Client: What surface of the target does this nanobody cover?

Consultant: It covers several strands and their neighbouring loops on a DUF5348 domain-containing protein from Methanosarcina. All structures and binding effects here are computed, with nothing measured.

Client: The target sequence is: MKRKFQSGNDYLVLYDCGTAFLRYGNSSPVKCDYYECGDFITIRLGGDTMQMRIEEGGISSFTGDRWEEIYPFDIAA

The starting nanobody is: QVQLVESGGGLVQAGGSLRLSCAASGSTDGILAMGWYRQAPGKQRELVATIFFTGSIAYADSVKGRFTISRDNAKNTVYLQMNSLKPEDTAVYYCRHSVAEGLRAVEYWGQGTQVTVSS

In silico complex, binder last:
């Protein structure tokens, strides 16, 4: 299973194996690790660890910027 | 390629304040984190503060309440306001950025700026 969260051209894709891909800004996607605990997704980017809050229909940043979940009918297959 | 230029270090008396700045130039698309580390003589480099692209902020316990990190994303610049300085804050302060390059987050470091707090 995979889940995708998007805000404009930025996205976070989560795979069941604990692998994620993050695209922020104009860069290519970055492969990173993640895990879920309680109401948070924790993302490991090299030596950094950051969290995003899980909400209904999406996730949000610390500043409250919302990334909407892209549902299965929006993802081919 | 990202180049980081620090400024704002110096000599200050205990209880004083300094403001550090770090400007990023070059290929600055995809900056994921901006922050500051410090290294005192004979000690290992330690985190001082980091601000992530999400707006999340992490501080070392030793600086909470005294130091404030902020950013200007339009200028790719990160700031560290250091208040209530103590002699134990004496160190070389390094700017650090984490930048998306290819499929990896790559770290870039500045040259360091000396902060000396006299009693």
């Amino acid at each position: 299973m995979k889940r995708k969260f998007q805000s404009g051209n930025d996205y976070l894709v989560l795979y069941d194996c604990g692998t994620a891909f993050l695209r922020y800004g104009n860069s290519s996607p970055v492969k990173c690790d993640y895990y879920e605990c309680g109401d948070f997704i924790t993302i490991r980017l090299g030596g950094d660890t950051m969290q995003m809050r899980i909400e209904e229909g999406g996730i949000s940043s610390f500043t409250g910027d919302r990334w909407e979940e892209i549902y299965p009918f929006d993802i081919a297959a | 390629q990202v180049q980081l230029v620090e400024s704002g270090g110096g000599l200050v008396q205990a209880g004083g304040s300094l403001r550090l700045s770090c400007a990023a130039s070059g290929s600055t698309d995809g900056i994921l984190a901006m922050g500051w580390y410090r290294q005192a003589p004979g000690k290992q480099r330690e985190l001082v503060a980091t601000i992530f692209f999400t707006g999340s902020i992490a501080y070392a316990d030793s600086v909470k309440g005294r130091f404030t990190i902020s950013r200007d994303n339009a200028k790719n610049t990160v700031y560290l306001q250091m208040n209530s300085l103590k002699p134990e804050d004496t160190a070389v302060y390094y700017c650090r950025h984490s930048v998306a390059e290819g499929l990896r987050a790559v770290e870039y470091w500045g040259q360091g700026t000396q902060v000396t707090v006299s009693s």

Consultant: Numbering runs sequentially along each chain, without an antibody scheme. Edits are always in the binder, and I label target residues as such. Each variant is compared with the best design so far.

Client: I31 in CDR1 only grazes target Y24. Would I31L compromise the binder's hold?

Consultant: Yes, probably; the variant has no reliable modelled placement. So faint a contact doesn't explain that, though isoleucine may help shape the loop.

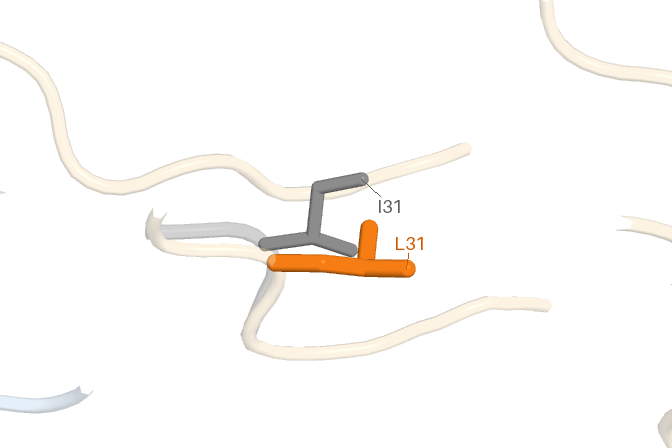
I31L, with no target residue near enough to draw; close-ups show old side chains in gray, new ones in orange and target residues in blue. In every panel, a dashed line is a polar contact in that particular model; the discussion ignores those that don't recur across predictions.

Client: A105 in CDR3 rests on target L45. What does A105P do to the interaction?

Consultant: Nothing notable is predicted. Proline keeps target L45 and adds V30, while hydrogen bonds elsewhere are traded, perhaps evening things out. Alanine stays.

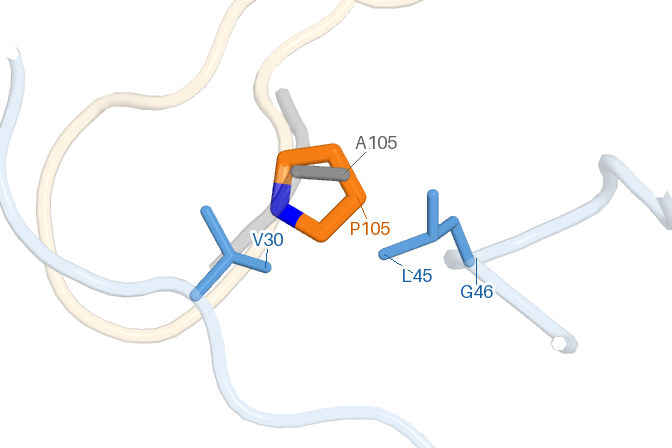
A105P with target V30, L45 and G46.

Client: T54 in CDR2 lies against target M52 and S61, its backbone hydrogen-bonding to target S61 and F62. Is the effect of T54K on affinity positive, negative or null?

Consultant: Negative, by prediction, with no dependable binding arrangement. A long, charged lysine may not fit where the backbone approaches so closely.

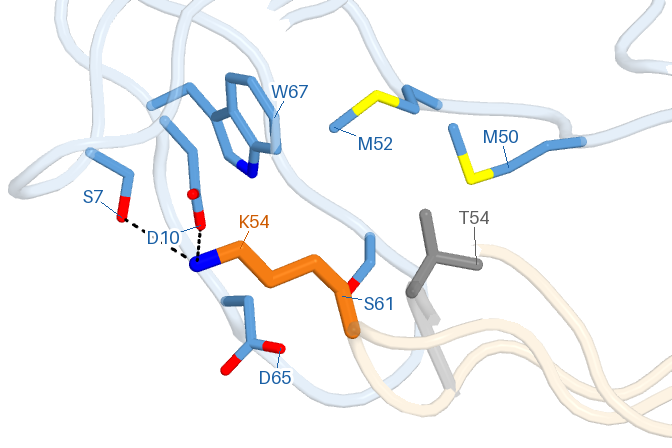
T54K with target M50, M52, S61 and W67.

Client: F53 in CDR2 nestles among target L22, Y24, M50 and W67. How does F53Y affect affinity?

Consultant: Predicted affinity decreases, and the binder's position becomes uncertain. The added hydroxyl is probably hard to accommodate in this largely nonpolar pocket.

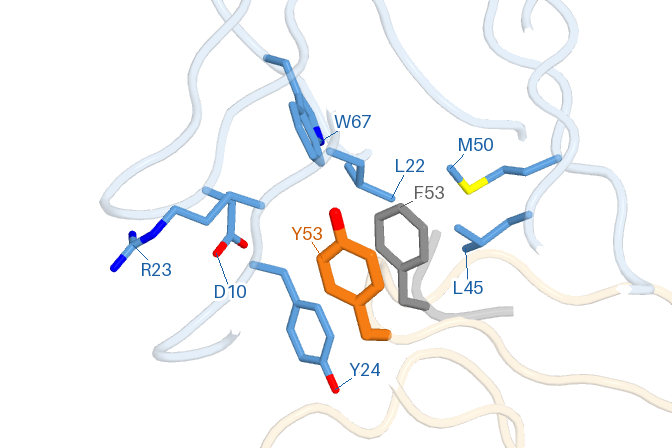
F53Y with target L22, Y24, M50 and W67.

Client: L32 in CDR1 contacts target Y24 and L45. Is L32N likely to weaken the hold?

Consultant: Likely, yes, and no convincing complex emerges. A small polar amide presumably covers these hydrophobic side chains poorly.

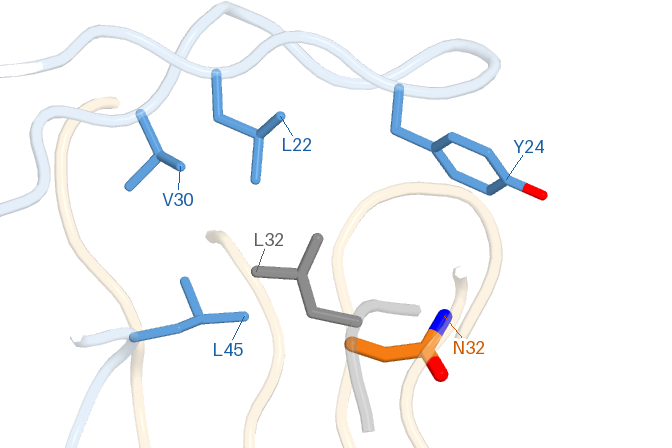
L32N with target L22, Y24, V30 and L45.

Client: With F53 in its pocket and A105 on target L45, what do F53I and A105I do together?

Consultant: They are expected to loosen the interaction, leaving no trustworthy placement. Isoleucine may fill the pocket badly or crowd position 105; this variant can't separate the two.

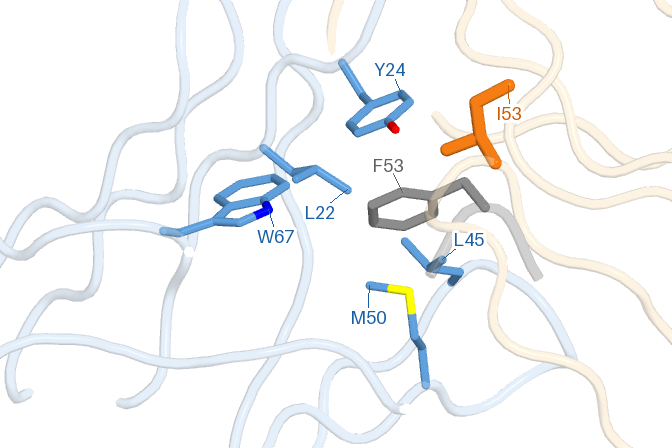
F53I with target L22, Y24, M50 and W67.

Client: Back at T54, beside target M52, S61 and F62, is T54L positive, negative or null?

Consultant: The computed effect is negative, again without a settled arrangement. Since uncharged leucine fares like lysine, size or shape may matter more than charge.

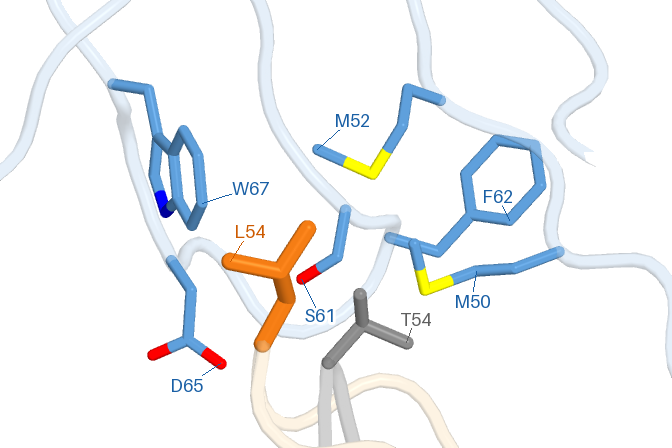
T54L with target M52, S61, F62 and W67.

Client: R96 in CDR3 forms a salt bridge with target D48. How does affinity respond to R96K?

Consultant: No discernible change is predicted. Lysine keeps the bridge and hydrogen-bonds to the backbone of target G46, so either positive side chain seems to serve. Arginine stays.

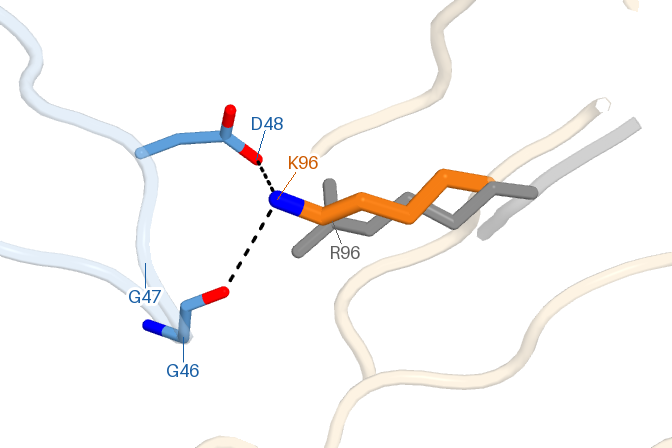
R96K with target G46, G47 and D48.

Client: S98 in CDR3 just brushes target D48. Would S98I compromise the hold?

Consultant: Unlikely; the hold probably tightens. Isoleucine sits against target L45 and D48, plausibly covering nonpolar surface that serine leaves open. Binder Y37 and T50 also gain hydrogen bonds to target D48, though some contacts elsewhere disappear. S98I is carried forward.

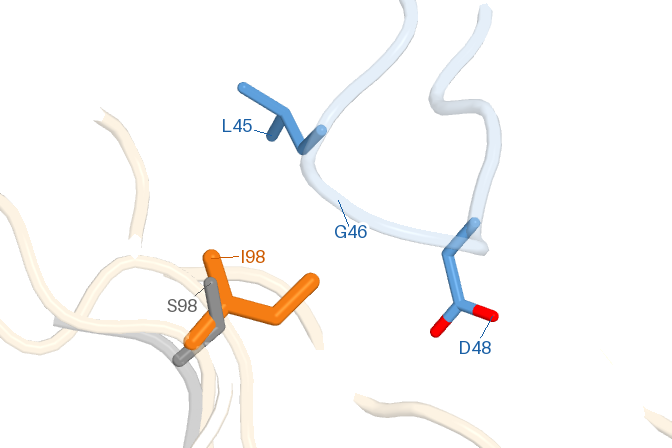
S98I with target L45, G46 and D48.

Client: G102 in CDR3 now only skims target S28, P29 and V30. What does G102Y do?

Consultant: The modelled interaction holds about steady. The residue bonds to target S28 through its backbone, and binder L103 gains contact with target P29, but the ring itself seems to find no partner. Glycine stays.

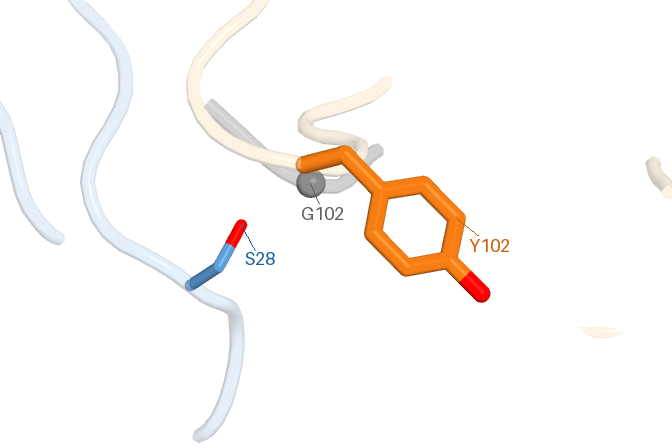
G102Y with target S28.

Client: F52 in CDR2 covers target L45, D48, T49 and M50, and F53 occupies its pocket. Is F52H with F53Y positive, negative or null?

Consultant: Negative, in the prediction. Histidine hydrogen-bonds to target D48 but loses L45 and T49, while tyrosine keeps only target Y24. Lost nonpolar contact is a likely cause, but F53Y is already unfavorable alone, so histidine's share is unclear.

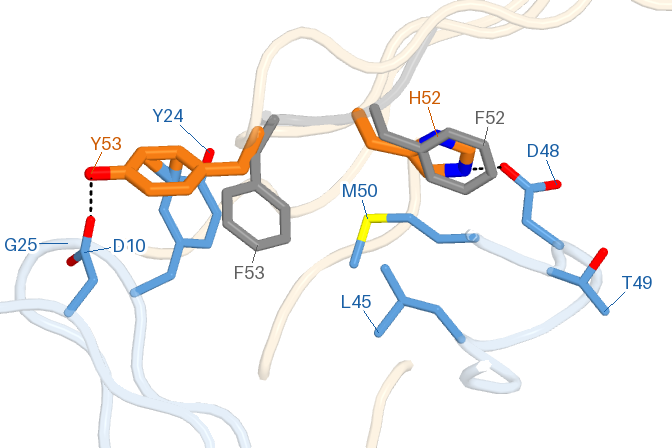
F52H and F53Y with target Y24, L45, D48 and M50.

Client: A58 in CDR2 has no consistent contact with the target. How does A58N affect affinity?

Consultant: Predicted affinity increases. Asparagine hydrogen-bonds to target D48 and the backbone of target T49, apparently reaching polar partners that alanine cannot. A58N joins S98I in the best design so far.

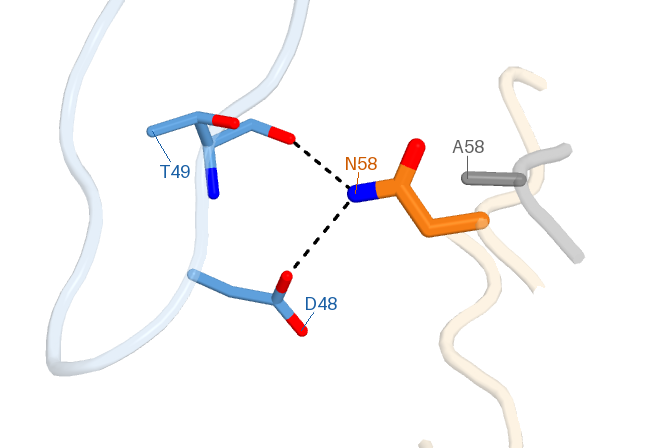
A58N with target D48 and T49.

Client: S56 in CDR2 lightly touches target M50, Q51 and F62, while L103 in CDR3 bonds backbone to backbone with target K31. Would S56F with L103G compromise the hold?

Consultant: That's unlikely; it probably tightens. Phenylalanine settles onto all three residues, and glycine keeps the backbone bond, which needs no side chain. The added aromatic contact may explain the gain, but neither edit is tested alone. Both are kept.

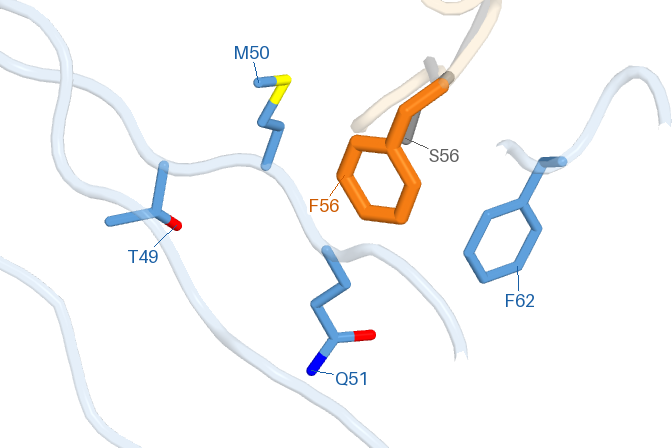
S56F with target M50, Q51 and F62.

Client: T54 now touches target M50 and bonds through its backbone to target T63, while F56 lies on target M50, Q51 and F62. What do T54N and F56S do?

Consultant: They loosen the predicted interaction. Asparagine contacts target M50 and S61, its backbone bonding to the latter, while serine hardly reaches the ring's former partners. That fits a useful role for F56, although T54N could contribute.

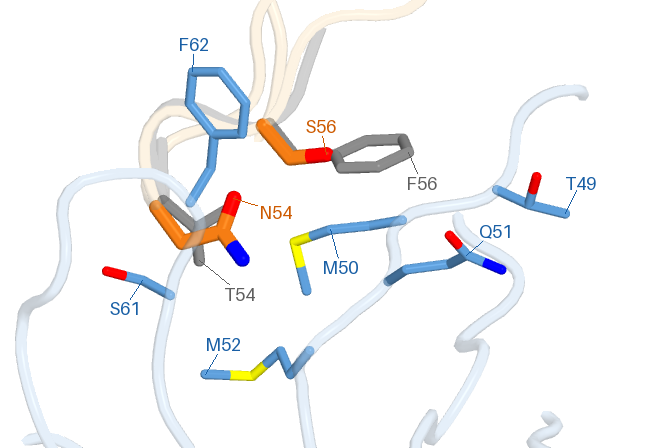
T54N and F56S with target M50, Q51, S61 and F62.

Client: A100 in CDR3 is in faint contact with target S27, S28 and V30. Is A100S positive, negative or null?

Consultant: Null, as computed. Serine adds a hydrogen bond to the backbone of target S28, which may merely replace one to water. Alanine stays.

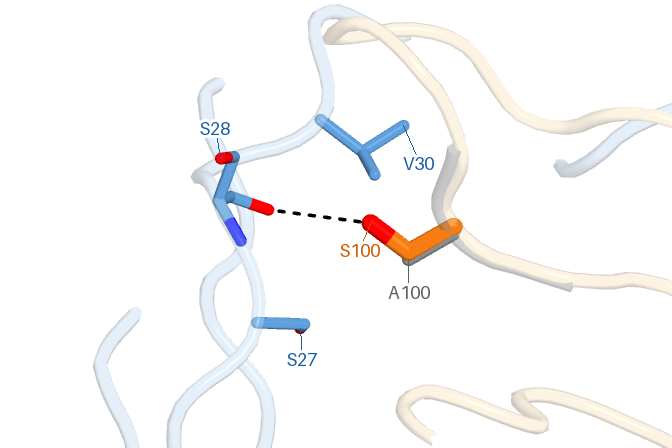
A100S with target S27, S28 and V30.

Client: F52 still spans target L45, D48, T49 and M50. How does affinity respond to F52M?

Consultant: Predicted affinity falls sharply. Methionine keeps those contacts except target T49, but binder T50 and N58 lose their hydrogen bonds to target D48. The rigid ring probably holds this polar network in place as a flexible chain cannot.

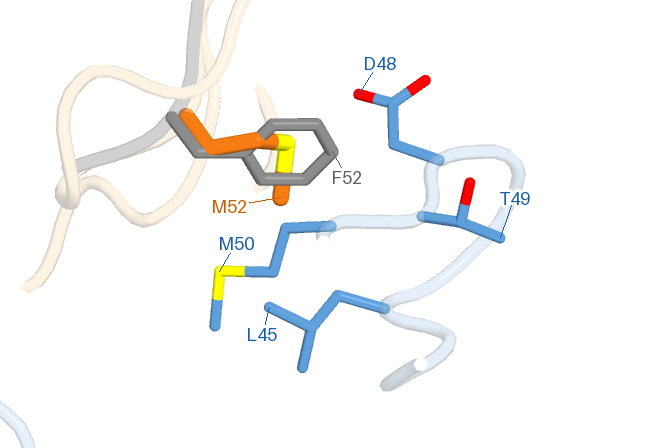
F52M with target L45, D48, T49 and M50.

Client: F56 covers target M50, Q51 and F62, and N58 bonds to target D48. Would F56L with N58I weaken the hold?

Consultant: Yes, it likely would. Leucine loses target Q51, and isoleucine, unable to form that hydrogen bond, only grazes target T49. Either loss could be responsible.

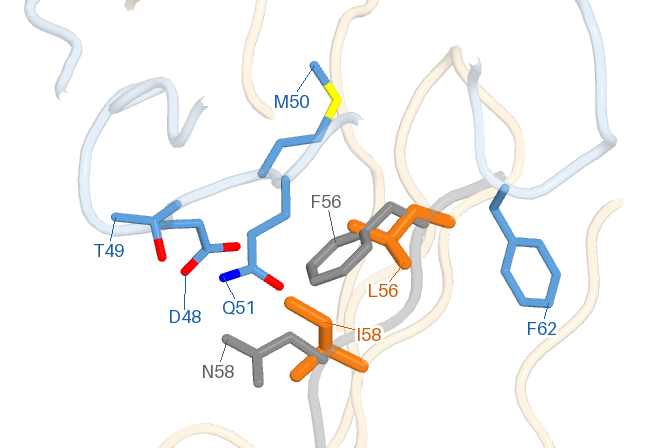
F56L and N58I with target D48, T49, M50, Q51 and F62.

Client: L32 now leans on target Y24. What does L32Y do to the interaction?

Consultant: Little change is expected. Tyrosine contacts target L22, R23, Y24 and V30 and makes new hydrogen bonds, including one to target S27. However, binder F53 loses target M50 and binder T54 loses its bond to target T63, which may cancel the gain. Leucine stays.

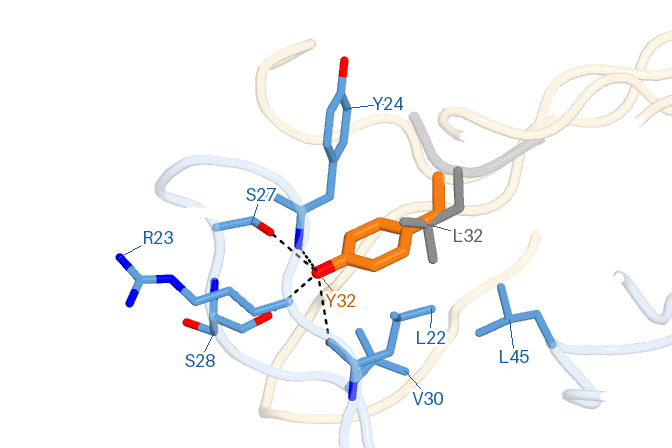
L32Y with target L22, R23, Y24, S27 and V30.

Client: Which design is best overall?

Consultant: The one with S56F, A58N, S98I and L103G, which has a confidently modelled interface and is predicted to bind far better than the start.

Its sequence is: QVQLVESGGGLVQAGGSLRLSCAASGSTDGILAMGWYRQAPGKQRELVATIFFTGFINYADSVKGRFTISRDNAKNTVYLQMNSLKPEDTAVYYCRHIVAEGGRAVEYWGQGTQVTVSS

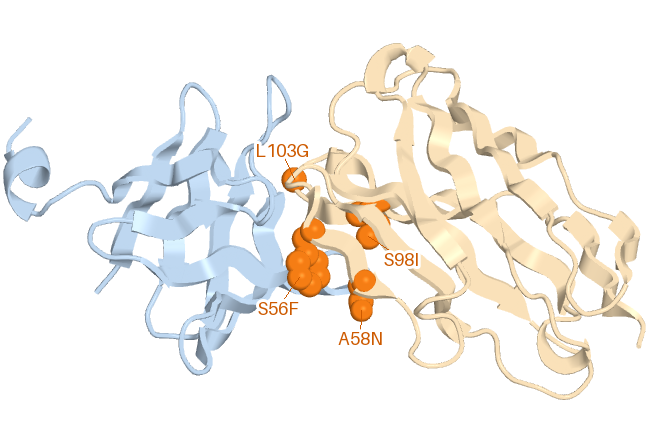
The whole final complex, with the target in pale blue, the binder in pale orange and side chains that differ from the start as orange spheres.

Client: What does this target want from a binder?

Consultant: The predictions favor nonpolar cover around a polar network at target D48. CDR2 carries much of the interface: F52 over target L45 and M50, F53 in the pocket of target L22, Y24, M50 and W67, and probably F56 against target M50, Q51 and F62. Binder I98 adds hydrophobic contact with target L45, and position 32 suits leucine or tyrosine against target Y24. Target D48 takes hydrogen bonds from binder T50 and N58, and a salt bridge from arginine or lysine at 96.

The predictions disfavor replacing either phenylalanine at 52 or 53, putting longer side chains at 54 or asparagine at 32, and swapping I31 for leucine. Extra contacts from binder positions 100, 102 and 105 bring no clear predicted benefit.